How do you hold a protein surface made largely of loops, where nonpolar side chains sit among arginines and acidic residues? A binder must cover the greasy parts without burying charges that lack partners. That is the problem posed by our target, an enhanced intracellular survival protein domain-containing protein from Cohnella.

Target sequence: MSRIVDVERFIEPYSFAASEREDVLAIRVEDERADWNDGWFRLTIPANGRSALVERTEMAAPGIPSAACDIQTWTAMLAGGRRPAAFASVGRLKAEEEALAIMERRIPRGPTYLADFF

Our starting minibinder, 73 residues long: QRLVPLSEKEQKEINELIKKKFKKGDEETFKKMLKYVYKLAKKKGIVIIHVPDPSSKDYSHFDFHFFKINKNQ

Structure prediction before any mutation:
Amino acid sequence: MSRIVDVERFIEPYSFAASEREDVLAIRVEDERADWNDGWFRLTIPANGRSALVERTEMAAPGIPSAACDIQTWTAMLAGGRRPAAFASVGRLKAEEEALAIMERRIPRGPTYLADFF
Amino acid sequence: QRLVPLSEKEQKEINELIKKKFKKGDEETFKKMLKYVYKLAKKKGIVIIHVPDPSSKDYSHFDFHFFKINKNQ
């Protein structure tokens, strides 16, 4: 089982896929073992996909698409090569339609070094 | 974008420290170990840890694997 050690620190150097415009989504990450990972975050992904900003928040802001998953699912999607739609279909990712679309578009599809560990 | 493991030497050193500091294989000890790794990660650039047996909470008998993002190198 793999785990992102720090949600905020992981996102900063992470390269998301480029898109026509900036995307903003709210993500609830559940981590029963690491309090610093457990909570709501607002993720802002620039059009070029680089230098994304993640900010801890108290709740999902009205009007911002939202999703929720545990830290294992979050890790598998960002670093493990597993697709958000696959997790949504089995209930591991609970996502509004717009949030799921953002995640599918912005999380890179290519294989990763960690694919063999999942 | 590139997730690479820490060197074998670093992996062994960190695992030896963990096993020395955190001897019990229970949930509370695992949480304390994660906090220790979280603090260490700032120095070593660790972004992901991997436990070989995802069904076990008794980590005292396993070596962890540590990964970093290899930027601009």

Every structure and every rise or fall in binding here is computed, and none has been measured. Each trial edits the best binder so far, the incumbent.

## Trial 1: F30L/I69L

The binder's Phe30, in helix 2, touches target Arg33, while its Ile69, in strand 3, meets target Phe10 and Pro13. Does F30L/I69L leave binding unchanged?

Result: No, predicted binding goes down. Leu30 still reaches Arg33, but Leu69 keeps only Pro13. Different branching may cost the Phe10 contact, though either edit could contribute to the decline.

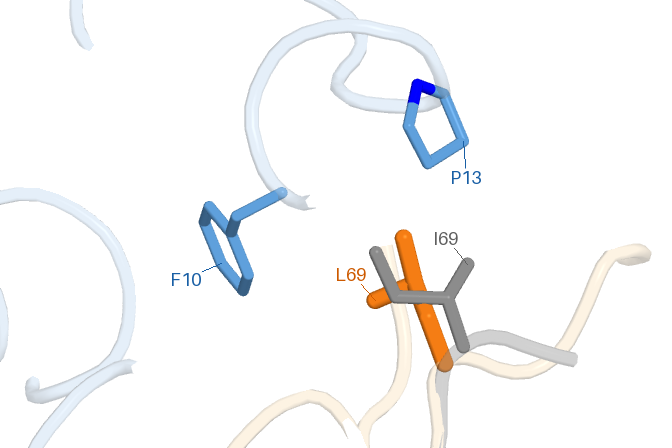
I69L beside target Phe10 and Pro13, with the old side chain gray, the new one orange and target residues blue. The close-ups each come from a single predicted structure, whose polar contacts are dashed; the description keeps to bonds found in a majority of the models.

## Trial 2: F67Y

In strand 3, the binder's Phe67 rests against target Leu114 and Phe117. Will F67Y let the binder engage the target more strongly?

Result: No, less strongly, by prediction. Tyr67 keeps both partners, so perhaps its added hydroxyl is costly to bury among nonpolar neighbors.

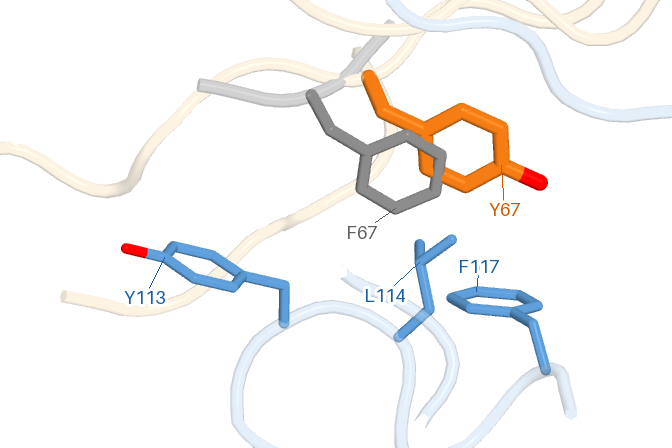
F67Y with target Tyr113, Leu114 and Phe117.

## Trial 3: F30L

Return to the binder's Phe30, lying against target Arg33. Would the F30L variant bind less well than the incumbent?

Result: Yes, it is predicted to bind less well. Leu30 only grazes Arg33. An aromatic face probably suits arginine's flat, charged group better than leucine does.

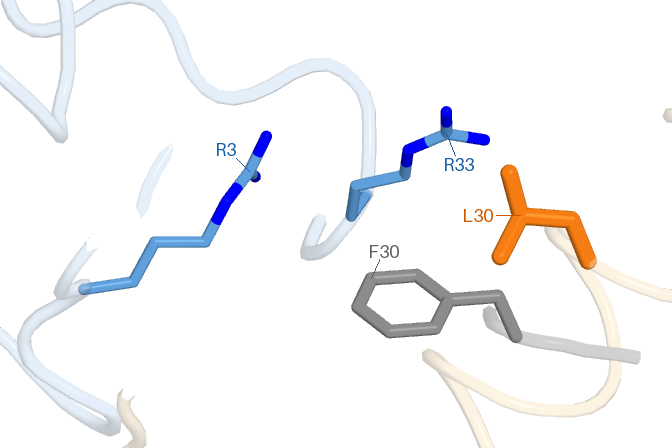
F30L with target Arg3 and Arg33.

## Trial 4: Q1D/K57E

Consider two binder loop residues: Gln1 hydrogen-bonds to the backbone of target Ser15, and Lys57 has no regular partner on the target. What happens to binding in the Q1D/K57E variant?

Result: It likely goes down. Asp1 loses the hydrogen bond and just brushes target Pro13. Its shorter reach may matter, as may the negative charge both edits add.

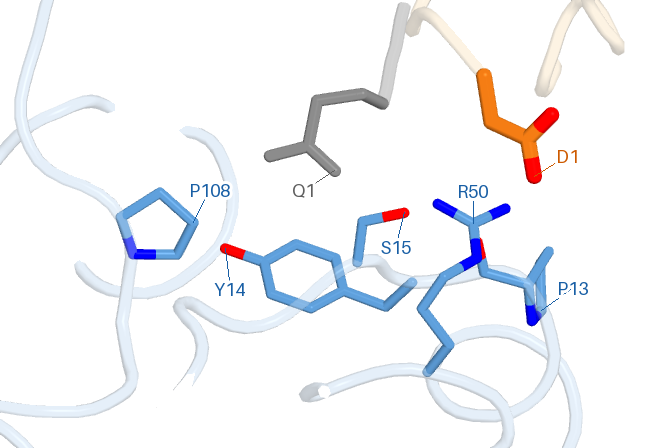
Q1D with target residues including Pro13, Tyr14 and Ser15.

## Trial 5: I48W

The binder's Ile48, in strand 2, nestles among target Arg3, Ile4, Phe10 and Leu114. Does I48W leave binding unchanged?

Result: No, computed binding goes down. Trp48 trades target Arg3 for Ser2, the binder shifts, and its Glu27 loses a salt bridge to target Arg33. The indole is probably too bulky for the original fit.

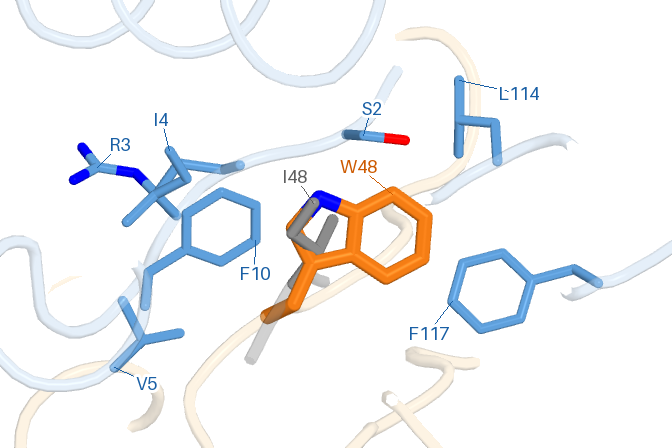
I48W amid target residues including Ser2, Ile4, Phe10 and Leu114.

## Trial 6: L3M/F67Y

The binder's Leu3, in strand 1, contacts target Ala79 and Leu114, and its Phe67 contacts target Leu114 and Phe117. Will L3M/F67Y let the binder engage more strongly?

Result: No, modelled binding is weaker. The binder moves, with Met3 touching target Phe10, Ala79 and Tyr113, while Tyr67 retains its neighbors. Since F67Y alone is also unfavorable, we cannot single out methionine.

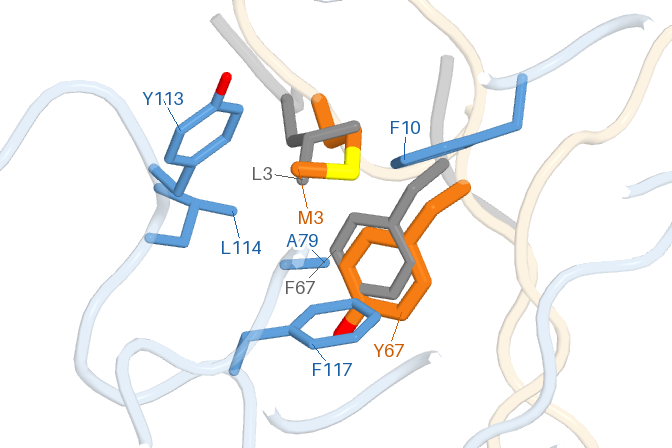
L3M/F67Y with target Phe10, Ala79, Tyr113, Leu114 and Phe117.

## Trial 7: I48A/I69K

The binder's Ile48 and Ile69 both touch target Phe10, with Ile48 also reaching Arg3, Ile4 and Leu114, and Ile69 reaching Pro13. Would the I48A/I69K variant bind less well than the incumbent?

Result: Yes, far less well in the prediction, and its placement is too uncertain to assign contacts. Shrinking one nonpolar side chain while charging another plausibly disrupts the patch around Phe10, but their effects are not separated.

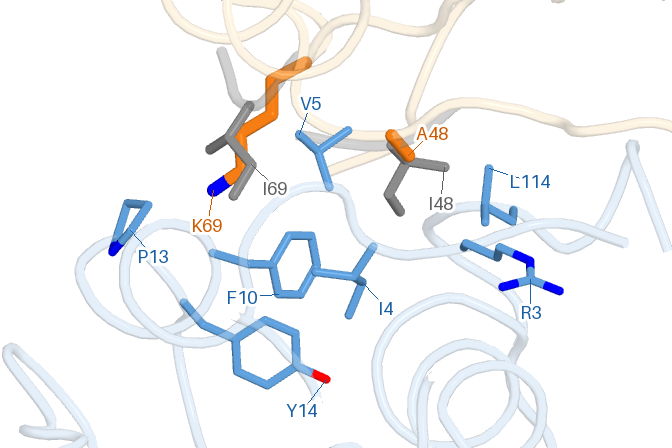
I48A/I69K with target residues including Ile4, Phe10, Pro13 and Leu114.

## Trial 8: E27L/H50N

The binder's Glu27, in helix 2, pairs with target Arg33. Its His50, in strand 2, touches target Met1 and Phe117 and hydrogen-bonds to Ser2. What happens to binding with E27L/H50N?

Result: It likely goes down. Leu27 makes no lasting contact, and Asn50 has only a hydrogen bond to the Met1 backbone. Losing either the salt bridge or the ring's packing could explain this.

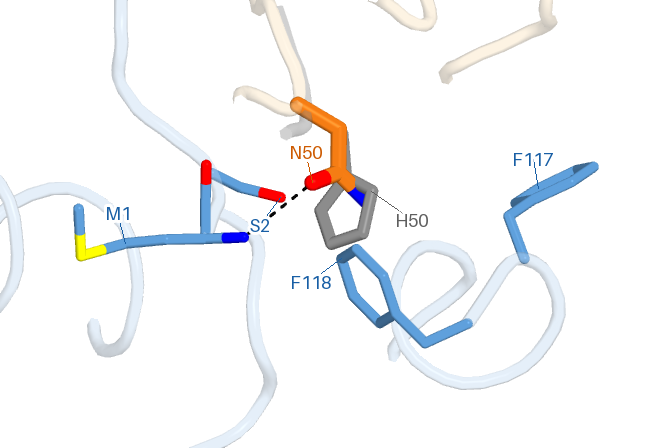
H50N with target Met1, Ser2, Phe117 and Phe118.

## Trial 9: K71L

Lys71, in a binder loop, leans on target Pro13. Does K71L leave binding unchanged?

Result: No, binding is expected to fall. Leu71 has no consistent target contact, suggesting that lysine's long chain provides reach that leucine lacks.

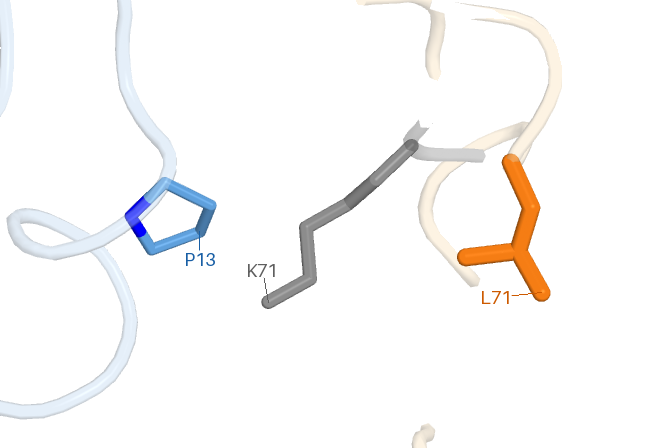
K71L with target Pro13.

## Trial 10: P54I

Pro54, in the binder loop after strand 2, touches target Met1. Will P54I let the binder engage more strongly?

Result: No, about as strongly, by prediction. Ile54 gives up the contact, which therefore seems to contribute little. The starting design remains the incumbent.

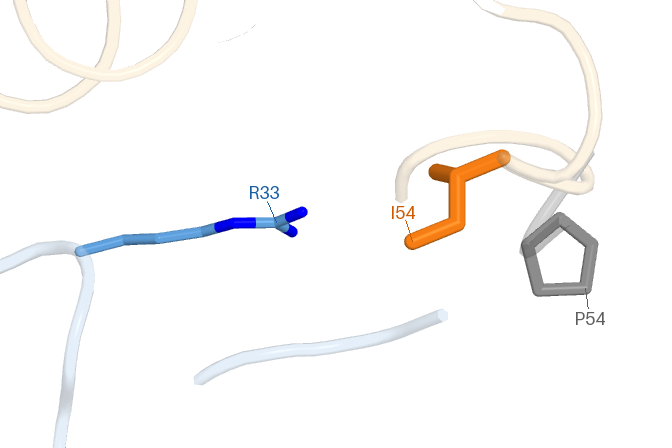
P54I with target Arg33, the old binder laid onto the new pose.

## Trial 11: K31Y/V37W

Along binder helix 2, Lys31 contacts target Arg33 and Val37 contacts target Val5. Would the K31Y/V37W variant bind less well than the incumbent?

Result: Yes, predicted binding is far weaker, and no reliable arrangement emerges. Large rings may keep the helix from seating, though we cannot tell which edit matters more.

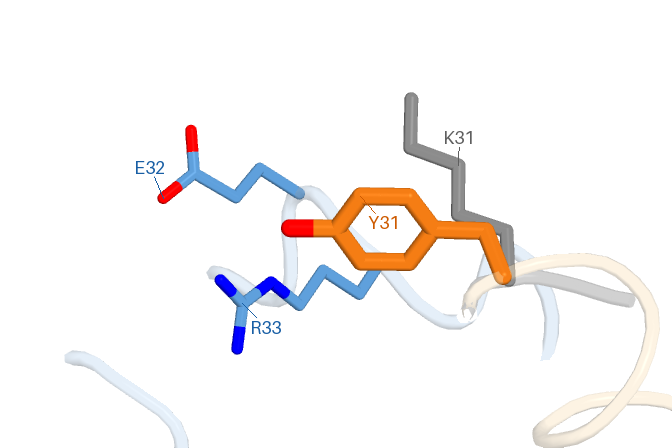
K31Y with target Glu32 and Arg33, the variant laid onto the earlier design's pose.

## Trial 12: Y38R/H50Y

The binder's Tyr38, in helix 2, lies against target Asp6 and Trp36, while its His50 meets target Met1, Ser2 and Phe117. What happens to binding with Y38R/H50Y?

Result: It likely goes up, and this variant becomes the incumbent. Arg38 keeps both neighbors and adds a salt bridge to Asp6, while Tyr50 only skims target Ser2 and Arg3. Charge pairing is a tempting explanation, but this trial isolates neither edit.

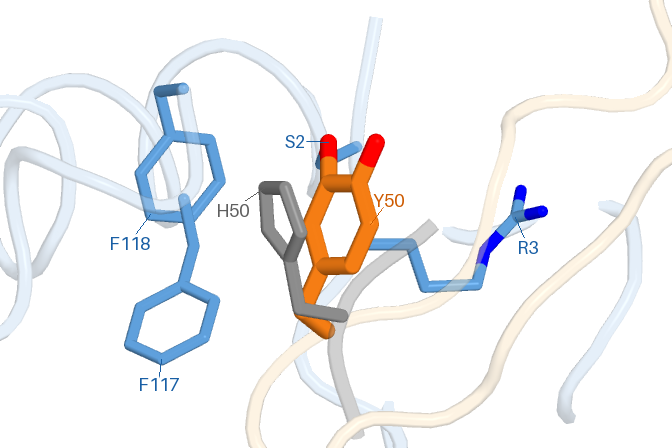
H50Y with target Ser2, Arg3, Phe117 and Phe118, the old binder laid onto the new pose.

## Trial 13: Q11N

Gln11, in binder helix 1, has no persistent contact with the target. Does Q11N leave binding unchanged?

Result: No, computed binding goes up, and Q11N is carried forward. Asn11 also stays off the target. Elsewhere, binder Pro52 now touches target Met1, and binder Tyr59 hydrogen-bonds to target Arg33. The effect seems indirect, and the contacts do not reveal how it arises.

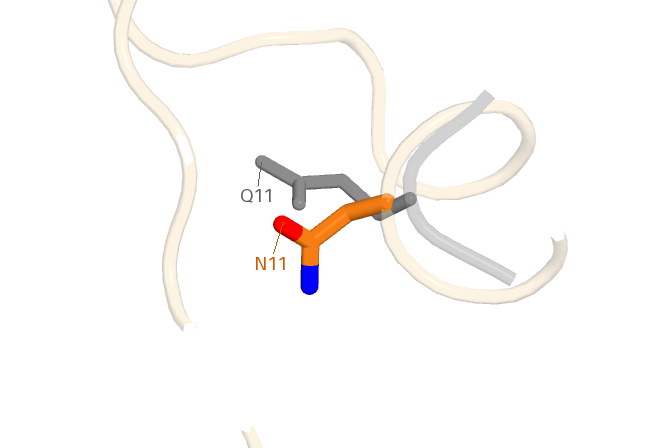
Q11N, with no target residue near enough to draw.

## Trial 14: I48A

In the present incumbent, binder Ile48 sits against target Val5, and their backbones share a hydrogen bond. Will I48A let the binder engage more strongly?

Result: Yes, far more strongly, by prediction, and I48A joins the incumbent. Ala48 keeps both interactions, while binder Leu3, Val37 and Ile49 gain contacts with target Tyr14, Val5 and Ile4, respectively. A smaller side chain may let these neighbors settle closer.

Why the contrast with trial 7? There, I48A comes with I69K, and Ile48 starts out facing target Phe10 and Leu114. Strand 2 appears to have slipped by one residue since then, giving position 48 a different job.

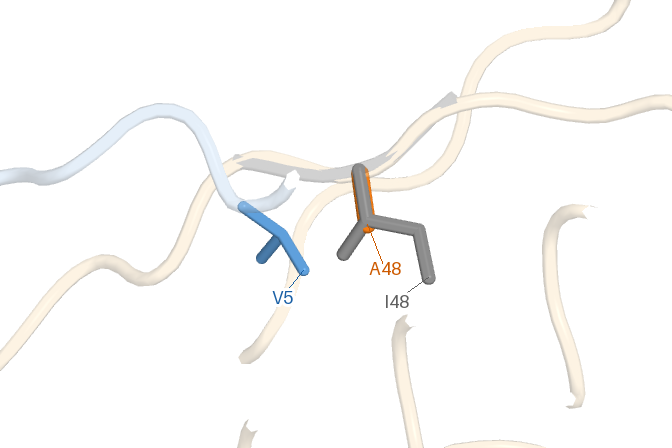
I48A with target Val5.

## Trial 15: R2I/V37Y

The binder's loop residue Arg2 forms a salt bridge with target Glu12 and touches Pro13. Its Val37 meets target Val5. Would the R2I/V37Y variant bind less well than the incumbent?

Result: Yes, it is expected to bind far less well. Ile2 cannot form the salt bridge and only brushes target Pro13, Ser15 and Tyr113, while Tyr37 loses Val5. The bridge from binder Glu27 to target Arg33 also breaks. As in trial 11, a ring at position 37 may be too large, but a second edit again clouds the inference.

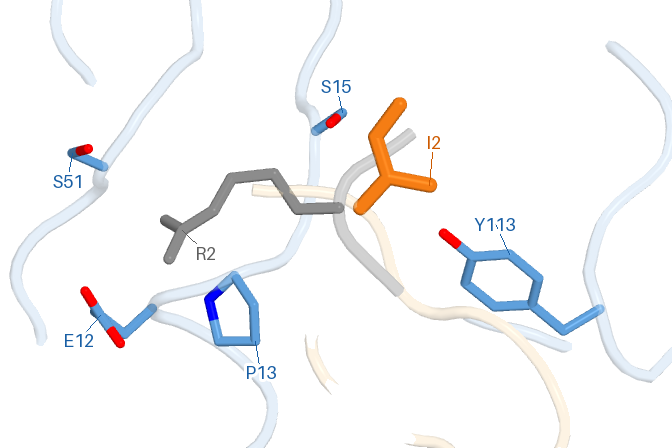
R2I with target residues including Glu12, Pro13, Ser15 and Tyr113.

## Trial 16: R38Y

The binder's Arg38 touches target Trp36 and pairs its charge with target Asp6. What happens to binding in the R38Y variant?

Result: It likely stays put, so the incumbent keeps Arg38. Tyr38 touches both residues without the salt bridge, which appears dispensable here. That points toward H50Y as the source of trial 12's gain, although the binder has since changed elsewhere.

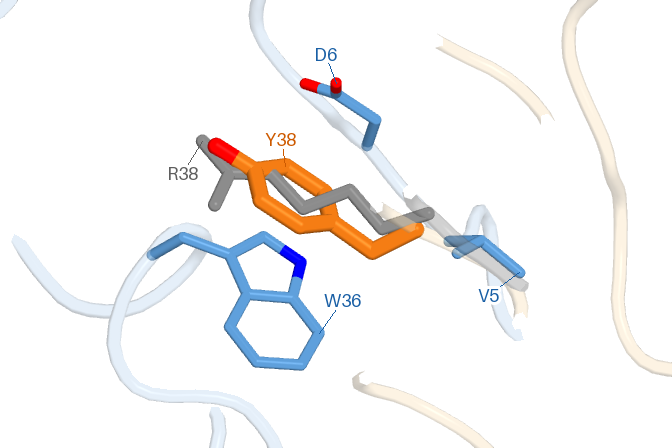
R38Y with target Val5, Asp6 and Trp36.

## What does this target want?

The best design is Q11N/Y38R/I48A/H50Y, predicted to bind far better than the start.

Final sequence: QRLVPLSEKENKEINELIKKKFKKGDEETFKKMLKYVRKLAKKKGIVAIYVPDPSSKDYSHFDFHFFKINKNQ

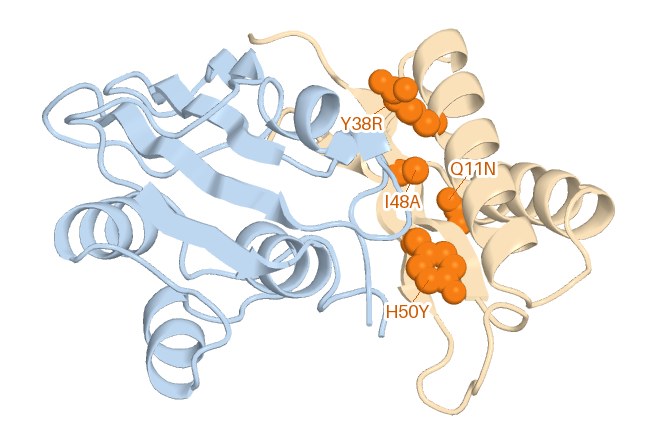
The final complex, with the target pale blue, the binder pale orange and side chains that differ from the start as orange spheres.

The predictions favor a binder strand paired with the target's N-terminal backbone, through hydrogen bonds from binder Ala48 to target Val5 and from binder Tyr50 to target Arg3. In this alignment, they prefer a small side chain at 48, while nonpolar Ile49 covers target Ile4, Phe10 and Leu114. Binder Leu3, Phe67 and Ile69 extend that nonpolar surface around target Pro13 and Tyr113.

On binder helix 2, they favor an aromatic residue at 30 and probably an acid at 27, both facing target Arg33, plus a compact nonpolar residue at 37. Position 38 accepts arginine or tyrosine. Elsewhere on the binder, they favor Asn11 and probably a positive charge at 2, opposite target Glu12.

The predictions discourage tryptophan at binder position 48, tyrosine at 67 and leucine at 71, at least in the starting design. More tentatively, because the evidence comes from paired edits, they also discourage large rings at 37 and a charge at 69.